A surface that mixes arginines and carboxylates with small nonpolar patches poses a double problem: a binder must cover the patches while compensating each charged group that it screens from water. The target here, an HTH cro/C1-type domain-containing protein, presented such a surface to an 84-residue minibinder.

Target sequence: MQKPALTGQGSAPSDGQVTILPPDPDLTALRVVLARLRAERGWTFDELADHSGLARRTLIDLEHGRTTGSVTTWHTLAHTFDVPIEHFLSALCDDHTPPGTTTA

Starting binder sequence: SNDLDVFRELRRSLEEFRRRFPGEERIYRRMMRRHDELERETMELIRSPGPDFDREFDNLIDAADNQKSLFNIAAYDAERRARQ

The two are predicted to dock like this:
């Protein structure tokens, strides 16, 4: 219904949502977080597979964007890298304002 | 699902990166050089296979898959620099 641009010509809404659909997740950012963590550890795909119990092909497909991965997959990866699952999930909002932030 | 598809896919991606980010020529040249080295080594192995072919081939394809992941990081970073 309402967006900041209800009154404005010449600007798109920047952080307001009025009668618009939620933004798409930034899946590129998500897979970059995964690839960067693996690079920081110095792990090959085989080593990540050994540490996570996920198949090597699955990990390659995740990093290359051929699959998105399930909630179970990201839970497993968070434990494997010993990071909060929020480390992955917050990436989904890298190109837009995350929900649940109260405007000051 | 050909194992060699990673080389075609990465080359296409690198050429698109060059068009989208002309200011990132140094990254393009470095990554294309590494891509060409891996592809060349892989093709030489195929032409002259030895007793360790399966292991050596898997290692080269793994390196190519890793290079594509490194490219994806670099492309993401270049896109963010362009937005700033």
């Amino acid at each position: 219904m309402q967006k900041p641009a209800l009154t404005g010509q010449g600007s798109a809404p920047s952080d307001g949502q009025v009668t618009i659909l939620p933004p798409d997740p930034d899946l590129t950012a998500l897979r970059v977080v995964l690839a960067r963590l693996r690079a920081e550890r110095g792990w090959t795909f085989d080593e990540l597979a050994d540490h996570s119990g996920l198949a090597r092909r699955t990990l390659i497909d995740l990093e290359h964007g051929r699959t998105t991965g399930s909630v179970t997959t990201w839970h497993t990866l968070a434990h494997t890298f010993d990071v909060p699952i929020e480390h992955f999930l917050s990436a989904l909002c890298d190109d837009h304002t995350p929900p649940g932030t109260t405007t000051a | 699902s050909n194992d060699l598809d990673v080389f075609r896919e990465l080359r296409r991606s690198l050429e698109e990166f060059r068009r989208r980010f002309p200011g990132e020529e140094r990254i393009y040249r470095r990554m294309m050089r590494r891509h060409d080295e891996l592809e060349r080594e892989t093709m030489e192995l195929i032409r002259s296979p030895g007793p360790d072919f399966d292991r050596e081939f898997d290692n080269l394809i793994d390196a190519a898959d890793n290079q594509k992941s490194l490219f994806n990081i670099a492309a993401y970073d270049a896109e963010r620099r362009a937005r700033q």

All structures and binding effects described here, however credible, were computed rather than measured. The starting binder laid its third helix against the target and added one salt bridge from its first. It served as the initial working design, meaning the best so far, on which new mutations were made and against which they were judged.

## Design 1: position 73

Glutamate in place of Ile73 ranked far worse. The isoleucine, in the third helix, had rested against target Ala35 and Arg36, and the variant could not be placed reliably. Even with an arginine nearby, this spot probably needed nonpolar cover more than a carboxylate.

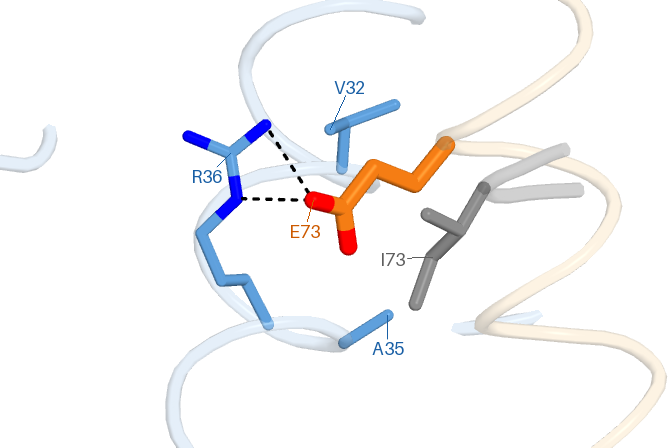
Glutamate (orange) in place of Ile73 (gray), with target Val32, Ala35 and Arg36 (blue). The close-ups each come from a single predicted structure, whose polar contacts are dashed; the text follows the consensus of the predictions, so the two can differ.

## Design 2: position 77

Tyrosine in place of Asp77 was predicted to be very harmful. One turn beyond Ile73, the aspartate had formed a salt bridge with target Arg36. No dependable complex emerged, plausibly because a neutral ring could not replace that charge pairing.

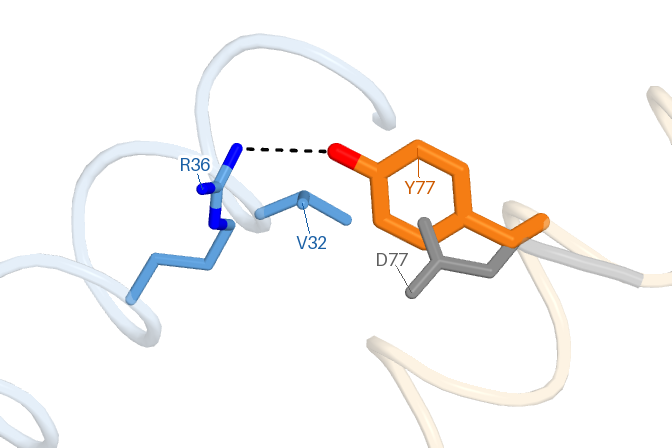
Tyrosine in place of Asp77, with target Val32 and Arg36.

## Design 3: position 76

With asparagine in place of Tyr76, the binder ranked far worse, and its placement became uncertain. Tyrosine had covered target Ala29 and Val32 while hydrogen-bonding to target Asp94. Asparagine was presumably too short and polar to do both jobs.

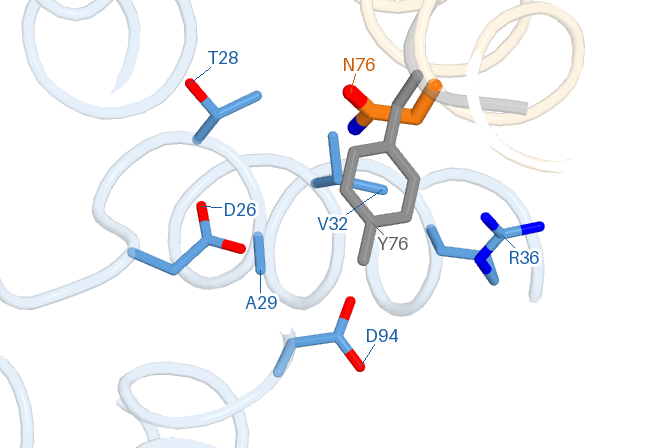
Asparagine in place of Tyr76, overlaid on the earlier pose, with target Ala29, Val32 and Asp94.

## Design 4: position 68

Methionine in place of Lys68 was predicted to be helpful and entered the working design. The third-helix lysine had lain against target His64, with its positive charge close to target Arg66. Methionine, similarly long and flexible but neutral, kept the histidine contact and probably relieved the repulsion.

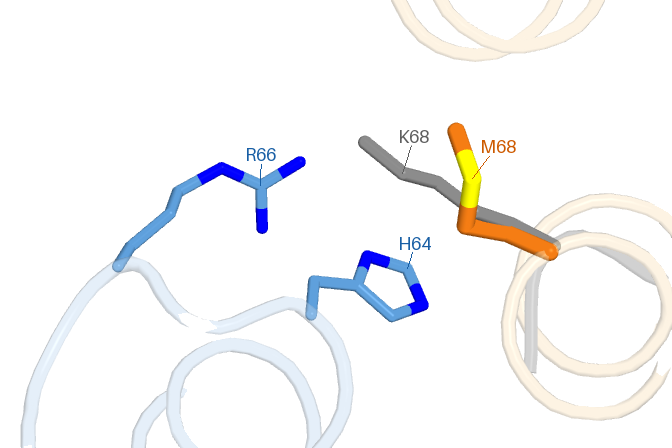
Methionine in place of Lys68, with target His64 and Arg66.

## Design 5: positions 62 and 69

Serine in place of Asp62, together with lysine in place of Ser69, ranked far worse and gave no trustworthy arrangement. Asp62 had paired with target Arg56, and Ser69 had hydrogen-bonded to target Glu63. A long lysine may have crowded the interface, but neither mutation could be blamed alone.

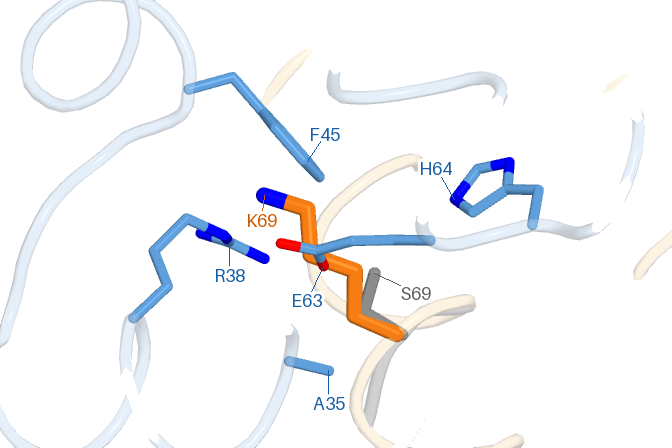
Lysine in place of Ser69, overlaid on the earlier pose, with target Arg38, Glu63 and His64.

## Design 6: positions 9 and 73

Tyrosine in place of Glu9 and valine in place of Ile73 were jointly predicted to be very harmful. The first helix lost its salt bridge to target Arg66, and the tyrosine found no lasting partner. The smaller valine still touched target Arg36 but exchanged target Ala35 for Val32. Either change could have contributed.

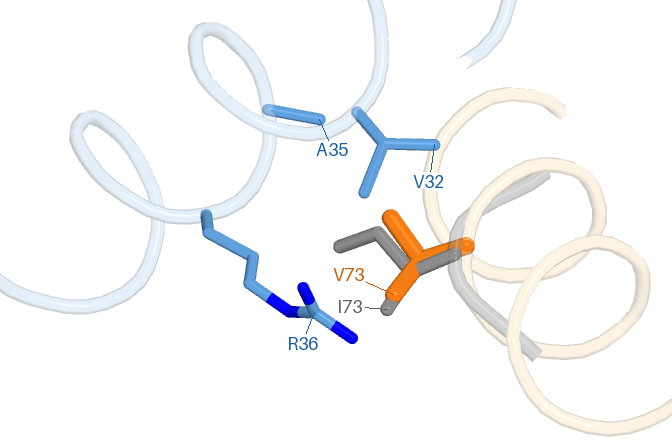
Valine in place of Ile73, with target Val32, Ala35 and Arg36.

## Design 7: positions 69 and 80

A design with alanine in place of Ser69 and glutamine in place of Arg80 ranked far worse. Alanine touched target Glu63 but lacked the hydroxyl to bond with it. Arg80 had only grazed target Asp94 in the working design, and glutamine made no persistent contact. The missing hydroxyl seemed the likelier cause, although it was not tested alone.

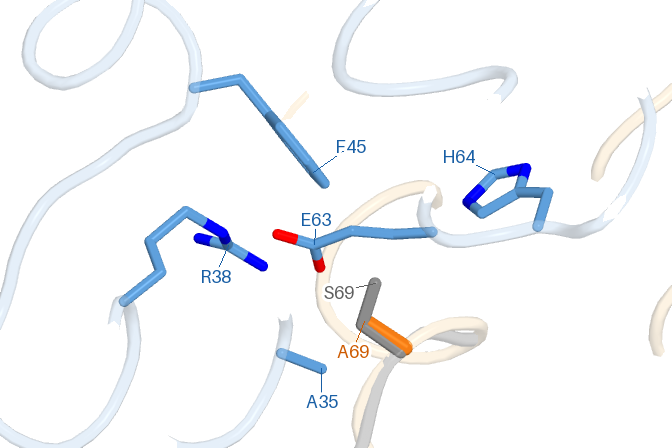
Alanine in place of Ser69, with target Arg38, Glu63 and His64.

## Design 8: position 77

Arginine in place of Asp77 was predicted to be strongly harmful. The salt bridge to target Arg36 gave way to two neighboring positive charges. Taken with the earlier tyrosine, this suggested that the position needed a negative charge.

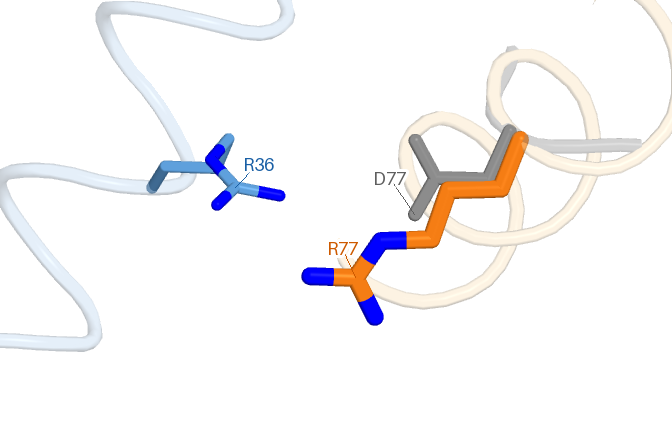
Arginine in place of Asp77, with target Arg36.

## Design 9: position 62

Tryptophan in place of Asp62 ranked worse. Its ring lay against target Asp46 and Arg56, whereas the aspartate had formed a salt bridge with that arginine. Aromatic bulk was apparently a poor exchange for a small polar group among these charges.

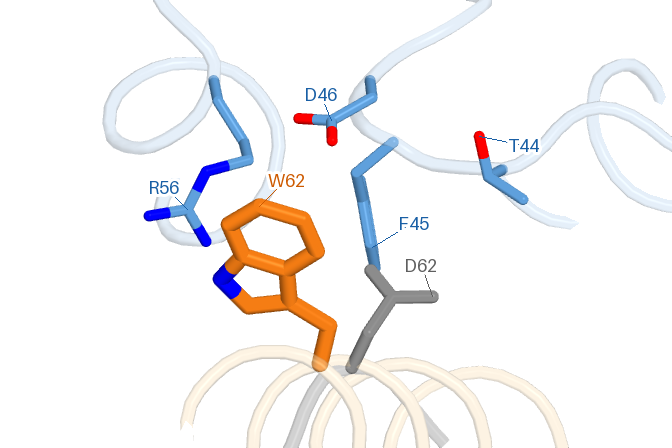
Tryptophan in place of Asp62, with target Asp46 and Arg56.

## Design 10: position 9

Glutamine in place of Glu9 was predicted to be harmless, ranking about level, and was not adopted. The amide only brushed target Arg66, so the glutamate's salt bridge to it appeared to add little, as is common for ion pairs exposed to water.

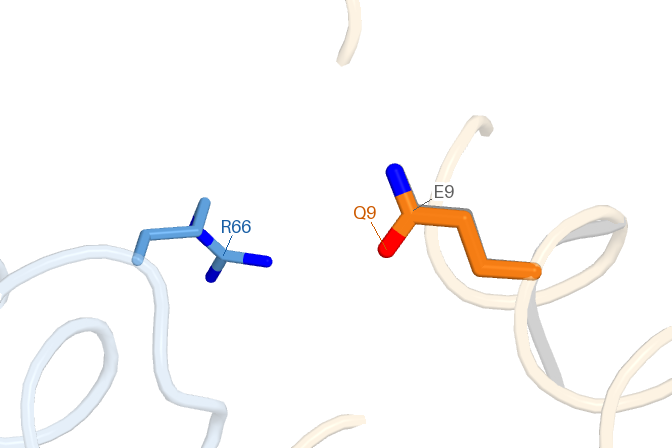
Glutamine in place of Glu9, with target Arg66.

## Design 11: position 9

With proline in place of Glu9, the design ranked worse. Contact with target Arg66 disappeared, yet glutamine had given up the salt bridge without penalty. Proline, which lacks a backbone amide hydrogen, may also have disturbed the first helix.

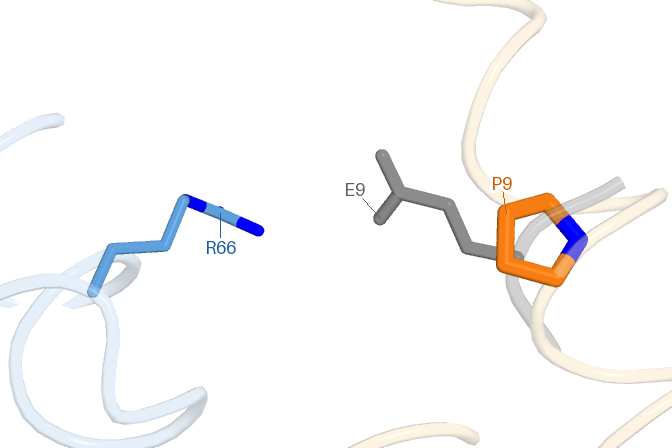
Proline in place of Glu9, with target Arg66.

## Design 12: positions 8 and 65

Proline in place of Arg8, combined with asparagine in place of Asp65, ranked better, and both were carried forward. Neither residue at position 8, in the first helix, held a target contact. In the third, Asn65 preserved the aspartate's packing against target Phe45, Ile60 and His64 and the backbone hydrogen bond to that histidine.

Binder positions 62 and 65 both lost their salt bridges to target Arg56, while Ser69 gained a hydrogen bond to target His64. These exchanges did not clearly explain the gain, and neither mutation could be credited separately.

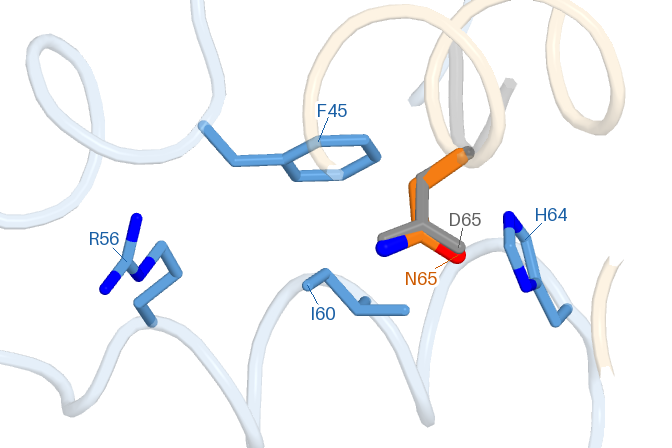
Asparagine in place of Asp65, with target Phe45, Arg56, Ile60 and His64.

## Design 13: position 66

Serine in place of Asn66 was predicted to be helpful and joined the working design. The hydrogen bond to target Arg38 survived, and binder Asp62, one turn away, gained contact with target Phe45 and a hydrogen bond to the backbone of target Asp46. The shorter side chain may have let the helix settle closer.

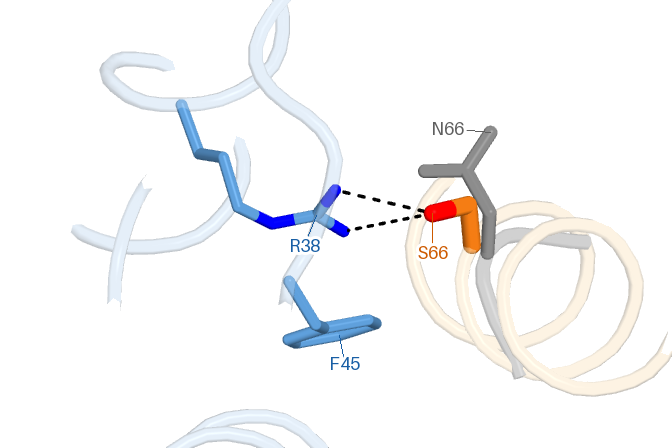
Serine in place of Asn66, with target Arg38 and Phe45.

## Design 14: positions 58 and 66

Pairing asparagine in place of Asp58 with glycine in place of Ser66 was predicted to be harmful. Position 58 lost a marginal contact with target Arg56. Glycine merely skimmed target Arg38 and Phe45, without the hydrogen bond, and binder Asp62 now lay near the like charge of target Asp46. Glycine's poor helix propensity may have added to the cost, though the mutations were not separated.

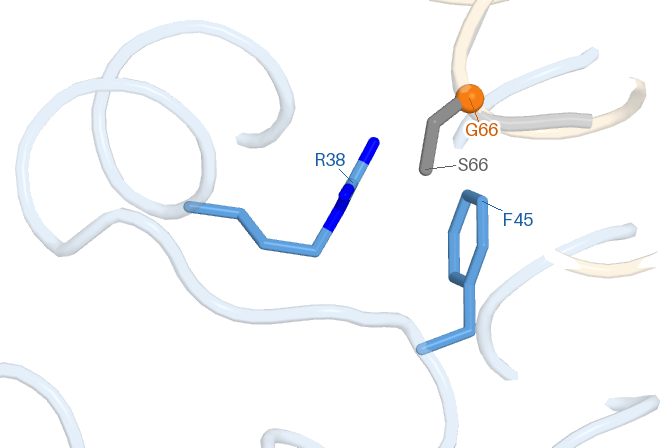
Glycine in place of Ser66, with target Arg38 and Phe45.

## Design 15: positions 62 and 68

Lysine in place of Asp62 and alanine in place of Met68 together ranked far worse, leaving the complex poorly defined. Asp62 had nestled against target Thr44 and Phe45 and hydrogen-bonded to the target backbone at Phe45 and Asp46, while Met68 had covered target His64. Charge reversal, lost packing or both could have been responsible.

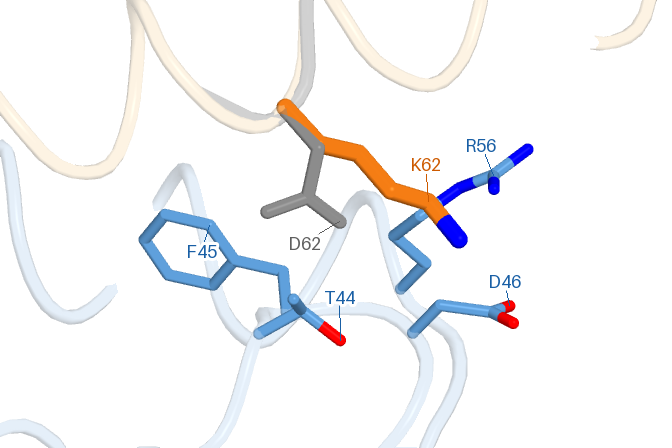
Lysine in place of Asp62, overlaid on the earlier pose, with target Thr44, Phe45, Asp46 and Arg56.

## Design 16: position 72

Aspartate in place of Asn72 was predicted to be very harmful, and no reliable placement was found. This third-helix asparagine had made only glancing contact with target Val32, Glu63 and His64, which hardly explained so large an effect. Repulsion from that glutamate was one possibility.

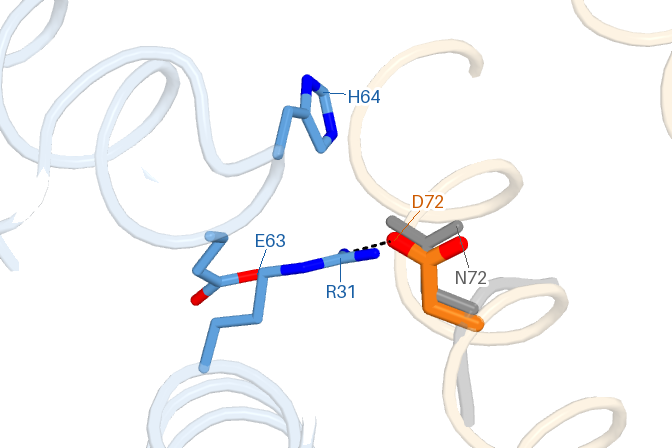
Aspartate in place of Asn72, overlaid on the earlier pose, with target Arg31, Glu63 and His64.

## The final design and the target's preferences

Design 13 was the best overall and ranked far better than the start. It carried Pro8, Asn65, Ser66 and Met68, and its interface was predicted with confidence.

Final binder sequence: SNDLDVFPELRRSLEEFRRRFPGEERIYRRMMRRHDELERETMELIRSPGPDFDREFDNLIDAANSQMSLFNIAAYDAERRARQ

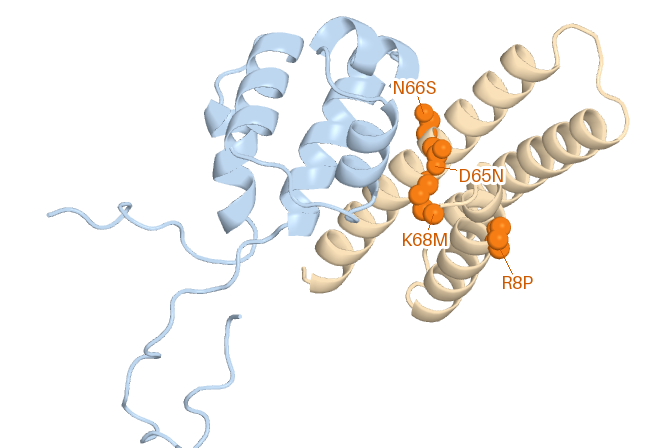
The final complex, with the target pale blue, the binder pale orange and side chains that differ from the start as orange spheres.

The predictions favored an interface carried by the binder's third helix. At one end, they preferred nonpolar Ile73 against target Ala35 and Arg36, acidic Asp77 beside that arginine, and aromatic Tyr76 across target Thr28, Ala29 and Val32, hydrogen-bonded to target Asp94. Elsewhere they favored compact polar residues: Asp62 at the target backbone, Asn65 (tested only alongside Pro8) against target Phe45, Ile60 and His64, Ser66 at target Arg38, and Ser69 at target Glu63 and His64. Neutral Met68 suited the surface of that histidine, while position 9 accepted glutamate or glutamine.

The predictions disfavored positive charge near target arginines at binder positions 68 and 77, carboxylates at 72 and 73, bulky rings at 62 and 77, a short amide at 76 and proline at 9. Less certainly, since the evidence came from paired mutations, they also weighed against removing the hydroxyls at binder positions 66 and 69.